User: A lone tryptophan sits beside a cluster of phenylalanines on the strands of my target, a cold-shock DNA-binding domain protein from Brevibacterium.

The target sequence is: MPVGRVKWFDQEKGFGFVTSDEGDMFLHQTALPDGVKVAPGTRLEFDVVDGRRGKQVLKARLIDAVKRNRDPKKTADMIDDVITLLEDTSAGLRQGRFPDPVFSNKVAEVLRHIADDLEG

The starting nanobody is: EVQLVESGGGLVQTGGSLRLSCTASGSLSRFLGMGWYRQVPGTQYELVAGISSSGSTYYEDSVKGRFTISRDNAKNTLYLQMNSLKPEDTGMYYCAGFDEKILEGSWGQGTQVTVSS

A model of the two together, with the target as the first chain:
Amino acid sequence: MPVGRVKWFDQEKGFGFVTSDEGDMFLHQTALPDGVKVAPGTRLEFDVVDGRRGKQVLKARLIDAVKRNRDPKKTADMIDDVITLLEDTSAGLRQGRFPDPVFSNKVAEVLRHIADDLEG
Amino acid sequence: EVQLVESGGGLVQTGGSLRLSCTASGSLSRFLGMGWYRQVPGTQYELVAGISSSGSTYYEDSVKGRFTISRDNAKNTLYLQMNSLKPEDTGMYYCAGFDEKILEGSWGQGTQVTVSS
């Protein structure tokens, strides 16, 4: 299931664009659940179909509809954990070594999650 | 089905300008919105600029202030004015419109833009 964010949406015309791992796509209001409003930055999960020059959104659902209820203590715990990992990573980088790709991807994923939490 | 045909691509030096045109075989009022996409082979399509039927516009951050999207409904033509071009603007540029009647994107065949250093 592709996921992405709203780039732009014209509420009067019910039309806009989303960005995703599979490229940028058109978004029409009929792909949204009834009564759902979106704005730039809104996170969505998509059902897509193949179009002529890429994928087109068929149906979308809000991701993190309850994301607003972030837990500051859990976010702080993640930050504390990642600080330790980054200190070790920084030491290795100063010696000319990158971490292995699996570890690097995991650290990057946690950092993205923390960034999302802080941006609110 | 409305066909879209791009023109105006070419080779230009860094700092130069190009104006892309996209002529529709029918009325632009058929589209809820239109946009210019670009692609370097092997990458995903990137929306560069968009315009809704209400006239609202969108620009990707990397082109804000340099590119201007506009349309002329009397000529059934969408434009992209590209100023202060950079080598990273190089790519195949596609005009696309979201057709209100079929709820699908219509895409042109593309026009190549190459920006030399």
């Amino acid at each position: 299931m592709p996921v992405g964010r709203v780039k732009w949406f014209d509420q009067e015309k019910g039309f806009g664009f989303v960005t995703s791992d599979e490229g940028d796509m058109f978004l029409h209001q009929t792909a949204l659940p009834d009564g759902v409003k979106v704005a730039p930055g809104t996170r969505l999960e998509f059902d897509v179909v193949d179009g002529r020059r890429g994928k087109q959104v068929l149906k979308a659902r809000l991701i993190d509809a309850v994301k607003r209820n972030r837990d500051p203590k859990k976010t702080a715990d993640m930050i504390d954990d990642v600080i330790t990992l980054l200190e070790d990573t920084s030491a290795g980088l100063r010696q000319g070594r990158f971490p292995d790709p699996v570890f690097s991807n995991k650290v990057a994923e946690v950092l993205r999650h923390i960034a999302d939490d802080l941006e609110g | 089905e409305v066909q879209l045909v791009e023109s105006g691509g070419g080779l230009v030096q860094t700092g130069g300008s190009l104006r892309l045109s996209c002529t529709a075989s029918g009325s632009l009022s058929r589209f809820l919105g239109m946009g210019w996409y670009r692609q370097v082979p092997g990458t995903q399509y990137e929306l560069v600029a968009g315009i809704s039927s209400s006239g609202s516009t969108y620009y990707e951050d990397s082109v804000k202030g340099r590119f201007t999207i506009s349309r002329d409904n009397a000529k059934n033509t969408l434009y992209l004015q590209m100023n202060s071009l950079k080598p990273e603007d190089t790519g195949m540029y596609y005009c696309a419109g979201f057709d209100e009647k079929i709820l699908e994107g219509s895409w042109g065949q593309g026009t190549q833009v190459t920006v030399s250093s």

How do they fit together?

Model: Every structure and binding outcome here is computed, and none is measured. Numbering runs sequentially along each chain, without an antibody scheme.

That tryptophan, target W8, meets the binder's CDR2 loop, as do target K7, D10 and K13. Target F15, F17 and F26 are covered by CDR1, CDR3 and the framework, which also hydrogen-bonds to target D24 and R53. Each variant is compared with the parent sequence, meaning the best design so far.

User: Binder G33, in CDR1, only grazes target F15. With G33M, is binding tightened or loosened?

Model: Loosened, by the look of the prediction, so G33 stays. The variant cannot be placed reliably on the target. There may be no room for methionine beside the aromatic cluster.

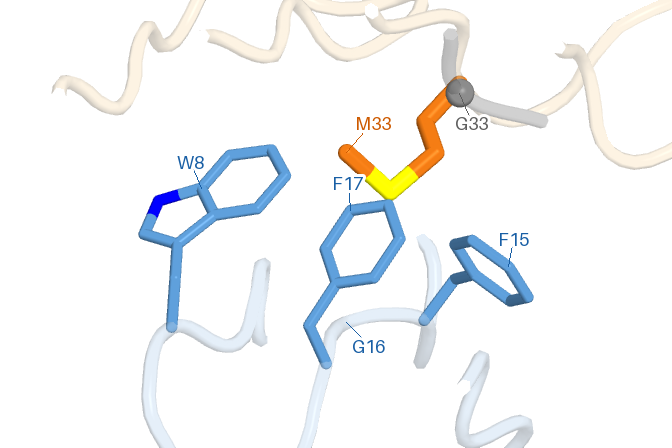
G33M is shown near target W8, F15 and F17, with the old side chain gray, the new one orange and target residues blue. Only one of the repeated predictions is pictured each time, with dashes for its possible hydrogen bonds; some don't hold up in repeat predictions, and the text doesn't count them.

User: In CDR3, G105 lightly brushes target F26 and Q56. Is G105N a neutral change as far as binding goes?

Model: Yes, it is predicted to be about neutral, and is not kept. Asparagine rests against both residues, but binder L103 loses its backbone hydrogen bond to target Q56, and binder Y37 leaves target F17. The gains and losses may cancel.

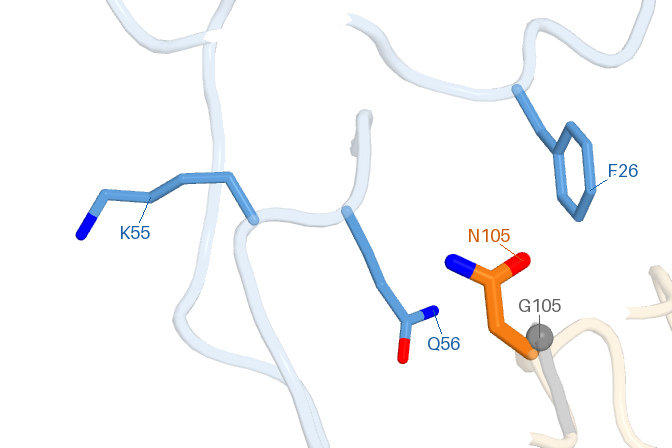
G105N is shown with target F26, K55 and Q56.

User: R30I+G105S changes that same glycine along with CDR1's R30, which has no lasting target contact. True or false: relative to the parent sequence, this would favor binding.

Model: True, as modelled, and it becomes the parent sequence. S105 lies against target F26, I30 makes no stable contact, and binder Y37 loses target F17. Serine may fill a small gap, but neither change can be credited alone.

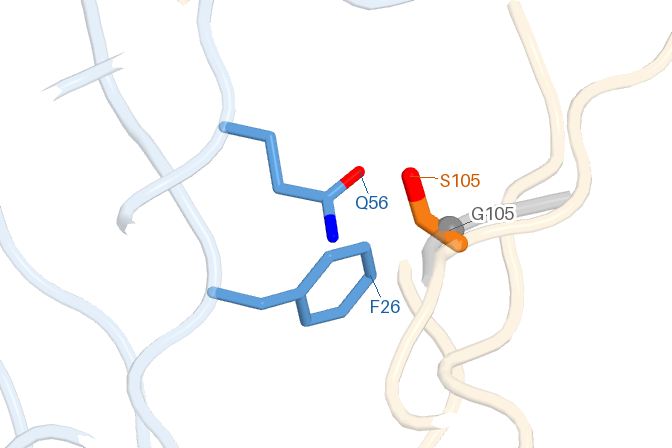
G105S is shown with target F26 and Q56.

User: CDR3's F98 covers target F15, F26 and H28, while S105 touches F26. Does F98G+S105A tighten or loosen binding?

Model: It is predicted to loosen it, so both changes are dropped. A105 still meets target F26, but G98 hardly reaches F15 and F26. Binder E100 and I102 replace L103 against target H28, and I102 also reaches F26. A hollow left by the missing ring is a plausible cause, though alanine may contribute.

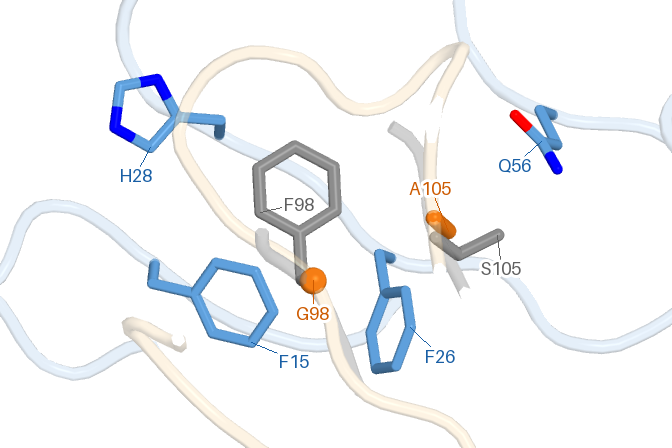
F98G+S105A is shown with target F15, F26, H28 and Q56.

User: Binder E104, in CDR3, makes only glancing contact with target Q56. Is E104D neutral?

Model: Yes, computed binding is about the same, and E104 stays. Aspartate skims Q56 too, so shortening this peripheral side chain while keeping its charge seems to matter little.

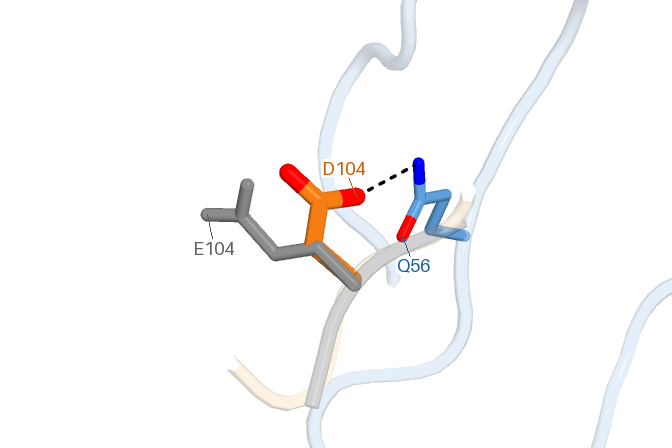
E104D is shown beside target Q56.

User: CDR2's S56 rests against target W8. True or false: S56T would favor binding.

Model: False; it is expected to disfavor binding, so serine remains. Threonine still touches W8, but binder S52 loses its packing and hydrogen bond with target D10, and binder S54 leaves target K13. The extra methyl probably nudges the loop out of position.

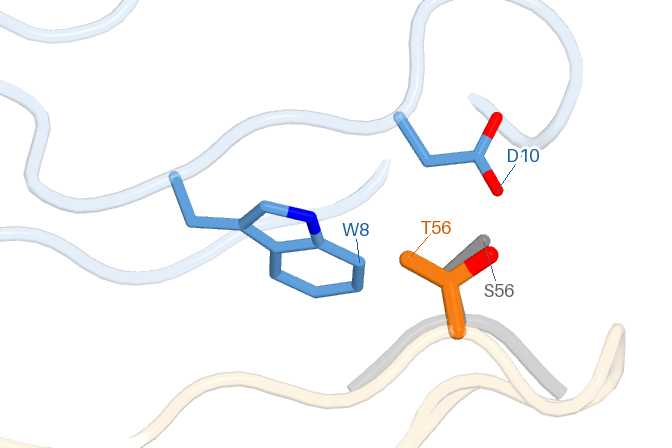
S56T is shown with target W8 and D10.

User: In the same loop, S54 hydrogen-bonds to target D10 and touches K13. With S54H, is binding tighter or looser?

Model: Looser in the prediction, and the change is discarded. Histidine lies against target E12 and K13 without bonding to D10, and binder S52 loses its packing there too. A short hydroxyl side chain seems better placed to reach that carboxylate.

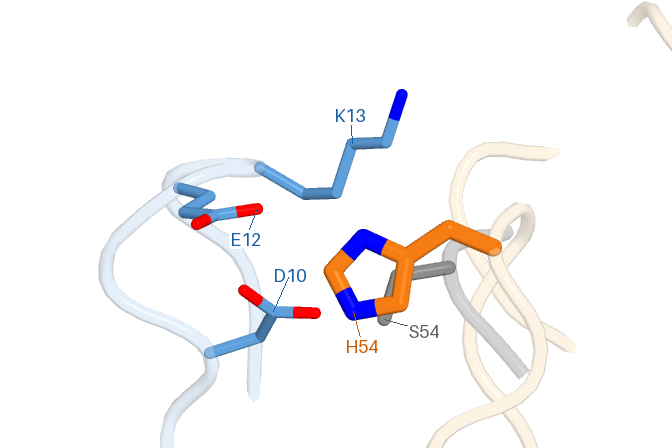
S54H is shown with target D10, E12 and K13.

User: Back in CDR3, F98 spans target F15, F26 and H28. Is F98L a neutral change?

Model: No, it is predicted to be beneficial, and joins the parent sequence. Leucine keeps F15 and F26 but gives up H28. Binder Y37 regains target F17, binder S52 trades target W8 for F15, and binder S53 hydrogen-bonds to target K13. A smaller hydrophobic side chain may let its neighbors settle while still covering the rings.

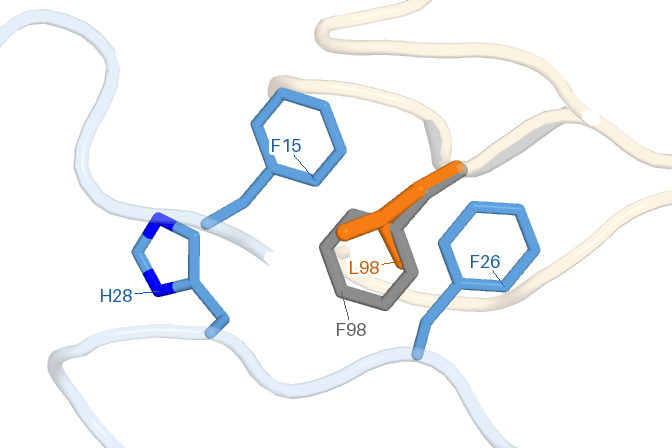
F98L is shown with target F15, F26 and H28.

User: CDR2's S52 hydrogen-bonds to target D10 and touches F15, while CDR3's G97 just reaches target F26. True or false: S52R+G97Y would favor binding.

Model: False; modelled binding is far worse, and neither change is kept. No dependable arrangement of the complex emerges. Both changes add considerable bulk, so crowding is likely, but either could be responsible.

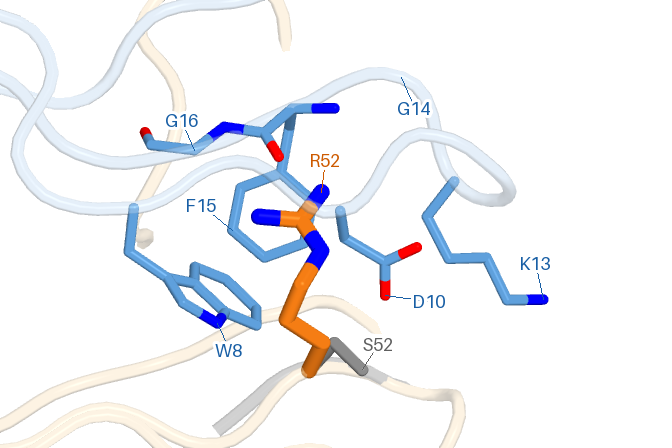
S52R is overlaid on the parent sequence's pose, near target W8, D10, K13 and F15.

User: G50, in CDR2, has marginal contact with target F17. Does G50Y tighten or loosen binding?

Model: It loosens predicted binding greatly, so G50 stays. Tyrosine reaches target W8, F15 and F17, and hydrogen bonds form from binder Q44 to the target E22 backbone and from binder Y58 to target K7. However, binder Y37 loses target F17, D24 and F26. The new ring may prop the framework away from the target, costing more than it adds.

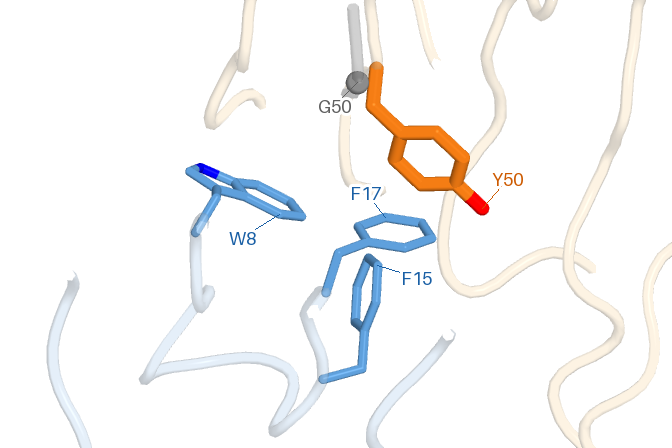
G50Y is shown with target W8, F15 and F17.

User: In CDR3, L103 touches target H28 and makes a backbone hydrogen bond to Q56, while S105 meets target F26. Is L103G+S105P neutral?

Model: No, it is computed to be detrimental and is set aside. G103 loses both interactions and merely brushes Q56. P105 contacts target F26 and Q56, binder L98 reaches target H28, and binder Q44 bonds to the target D21 backbone. Glycine frees a backbone and proline restricts it, so either might disturb the loop.

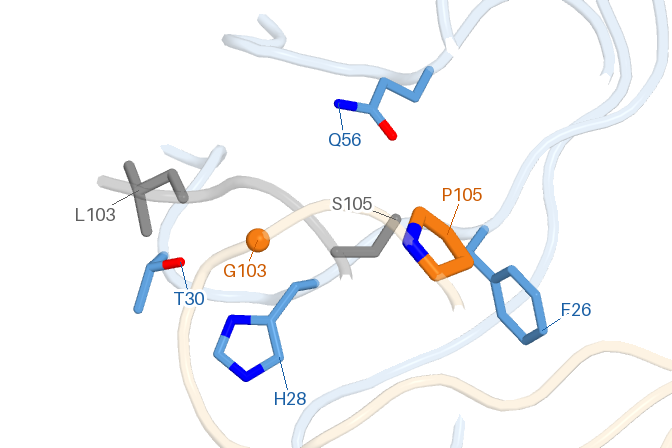
L103G+S105P is shown with target F26, H28, T30 and Q56.

User: Binder S52 bonds to target D10 and touches F15, and binder L98 covers target F15 and F26. True or false: S52T+L98Q would favor binding.

Model: False; it strongly disfavors binding in the model, so the parent sequence stands. T52 keeps the D10 bond and touches target W8, while Q98 still meets both rings. Despite gains elsewhere, binder Y45, S56 and L103 lose target G54, W8 and H28, respectively. A polar amide against aromatic rings could be costly, as could branching in CDR2, and this pair cannot separate them.

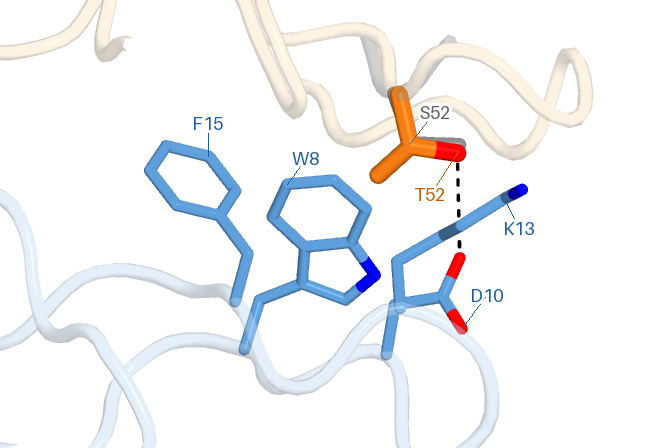
S52T is shown with target W8, D10, K13 and F15.

User: Take S52T alone, replacing that serine beside target D10 and F15. Is binding tightened or loosened?

Model: Loosened sharply, according to the prediction, so S52 stays. Threonine contacts target W8, D10 and F15 but lacks the hydrogen bond. That bond survives in the previous variant, which also fares badly, so the shared problem may be a poor fit for the branched side chain.

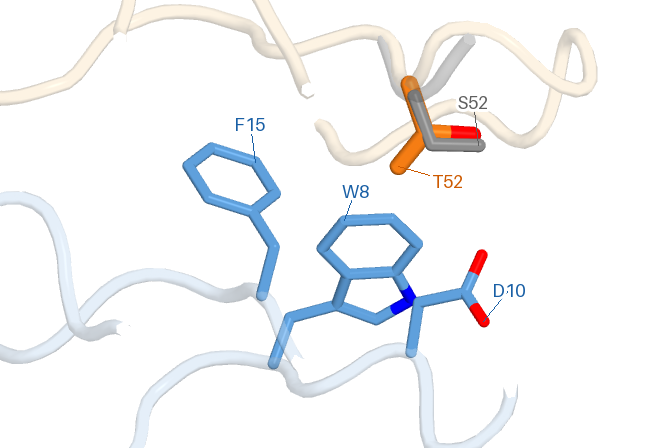
S52T is shown with target W8, D10 and F15.

User: Binder L103 leans on target H28, with its backbone bonded to target Q56. Is L103V neutral for binding?

Model: Yes, roughly neutral as computed, and leucine is retained. Valine keeps H28 and loses the Q56 bond, while binder L98 gains H28. A shorter hydrophobic residue appears adequate, perhaps because L98 compensates.

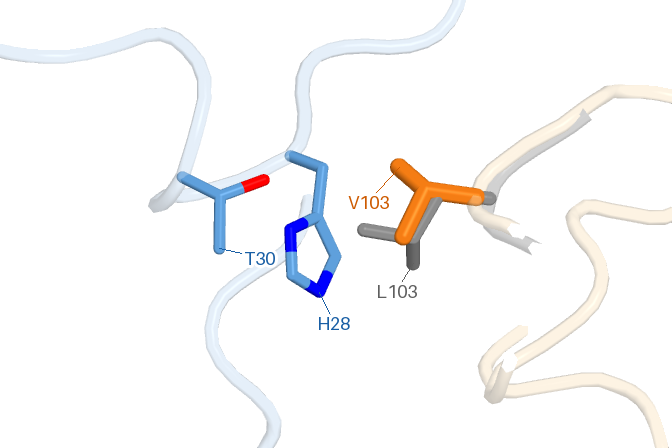
L103V is shown with target H28 and T30.

User: CDR2's Y58 lies against target K7 and W8, and CDR3's L98 against target F15 and F26. True or false: Y58R+L98F would favor binding.

Model: False; predicted binding is much weaker, and both changes are dropped. R58 keeps W8 but loses K7, while F98 adds target H28. Binder S52 gains target W8, but binder Y45, S53 and S56 each lose an interaction. Phenylalanine undoes an earlier gain, and arginine may be repelled by K7, though its share is uncertain.

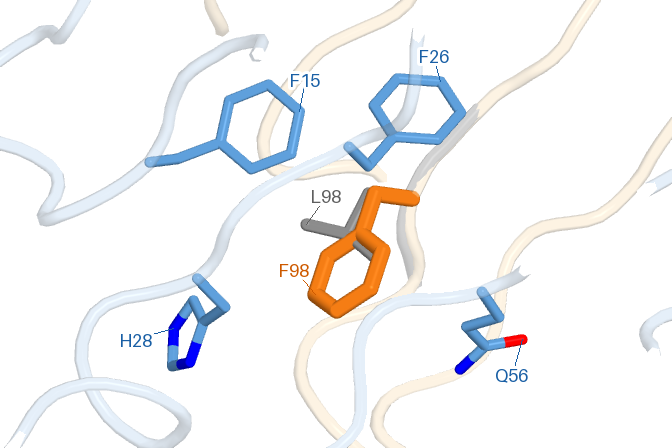
L98F is shown with target F15, F26, H28 and Q56.

User: CDR3's I102 has no persistent contact with the target. With I102T, is binding tightened or loosened?

Model: Seemingly neither, in the model, so I102 stays. Threonine finds no regular partner either, which probably explains why the added polarity matters little.

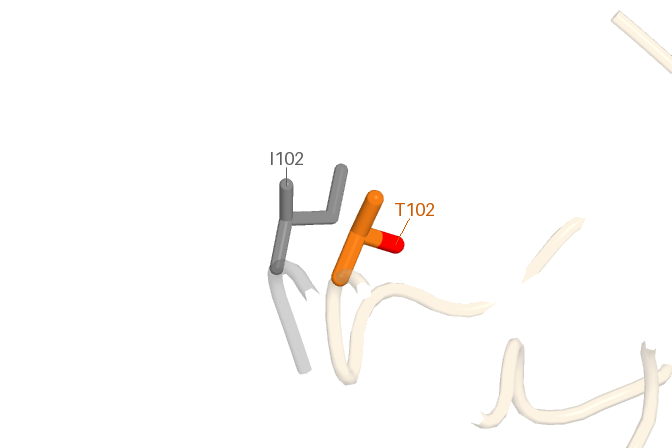
I102T is shown with no target residue close enough to draw.

User: In CDR1, L32 sits against target F15. Is L32V a neutral change?

Model: No, it is expected to be beneficial, and enters the parent sequence. Valine keeps F15, binder L98 gains target H28, and binder Q44 bonds to the target D21 backbone. Binder S52 leaves F15, and binder S53 loses its bond to target K13. The shorter side chain may ease the fit, but similar gains appear in weaker variants, so the contacts do not fully explain this.

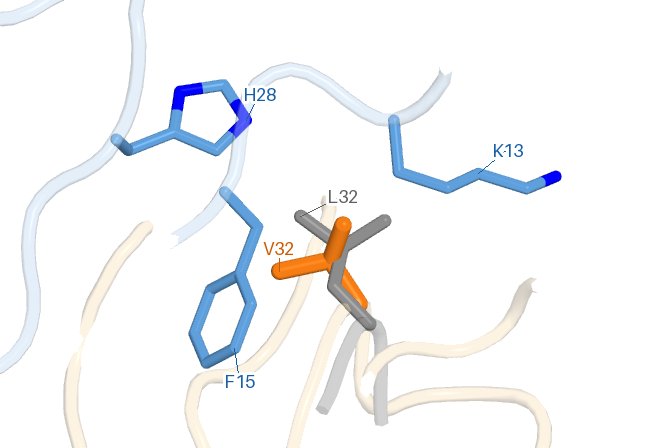
L32V is shown with target K13, F15 and H28.

User: Next to it, binder G33 now grazes target F15 and F26. True or false: G33D would favor binding.

Model: False; the prediction is far worse, and glycine stays. The model gives no trustworthy placement. As with methionine, lack of room is the likely cause, perhaps compounded by burying a charge against aromatic rings.

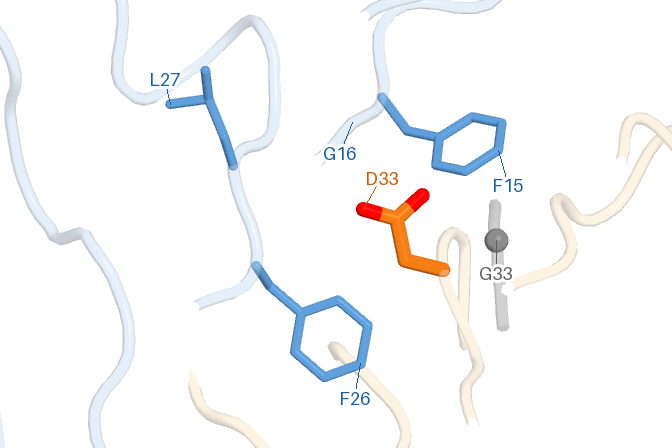
G33D is shown near target F15, G16, F26 and L27.

User: Binder S105 now touches target F26 and hydrogen-bonds to target Q56 through both backbone and side chain. Does S105H tighten or loosen binding?

Model: It loosens modelled binding, so serine remains. Histidine contacts both residues but makes neither hydrogen bond, suggesting that its ring cannot reproduce serine's close polar fit.

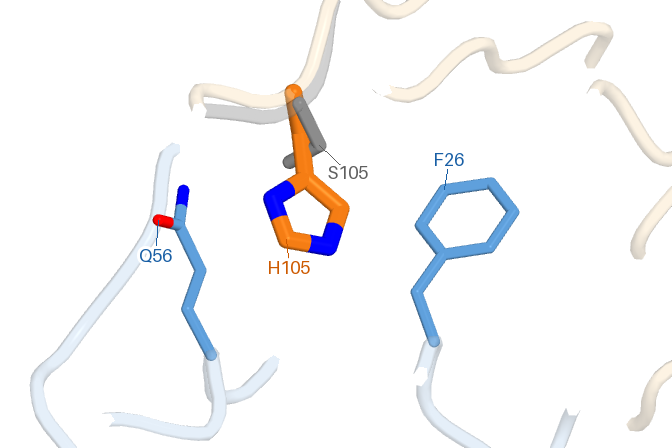
S105H is shown with target F26 and Q56.

User: Which design comes out best overall?

Model: The one carrying R30I+L32V+F98L+G105S. It is predicted to bind far better than the starting nanobody, with a confidently modelled interface.

Its sequence is: EVQLVESGGGLVQTGGSLRLSCTASGSLSIFVGMGWYRQVPGTQYELVAGISSSGSTYYEDSVKGRFTISRDNAKNTLYLQMNSLKPEDTGMYYCAGLDEKILESSWGQGTQVTVSS

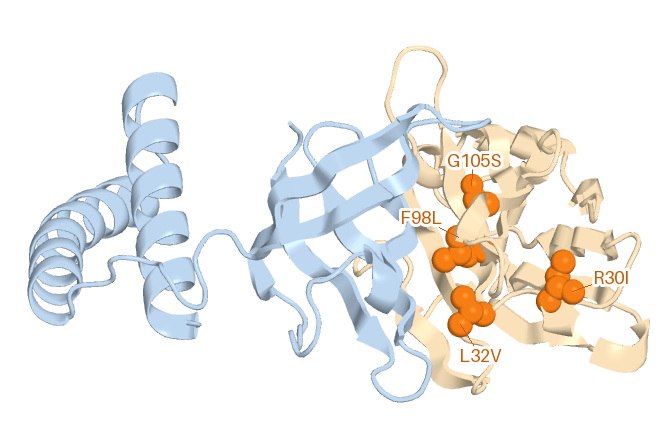
The final complex is shown with the target pale blue, the binder pale orange and the side chains that differ from the start as orange spheres.

User: What does this target want from a binder?

Model: The predictions favor modest hydrophobic side chains over the target's F15, F26 and H28: valine at binder position 32, leucine at 98, and leucine or valine at 103. They favor small serines at binder 52 and 54, bonding to target D10, and at 56, against target W8. Serine also suits binder 105, beside target F26 and Q56, although its advantage over glycine is never separated from R30I.

Binder Y58 covers target K7 and W8, and is best kept on the limited evidence. The framework also carries much of the modelled interface, with binder Y37, Y45 and L47 around target D24 and the neighboring rings, binder Y94, W107 and G108 at target R53, and binder E60 paired with target K7. No variant changes those framework residues, so their preferences are unknown. Binder 102 and 104 tolerate the changes tried.

The predictions argue against replacing the glycines at binder 33 and 50 with large or charged residues, against threonine at 52 or 56, and against histidine at 54 or 105. On this surface, they favor compact side chains that leave the existing packing and hydrogen bonds room to form.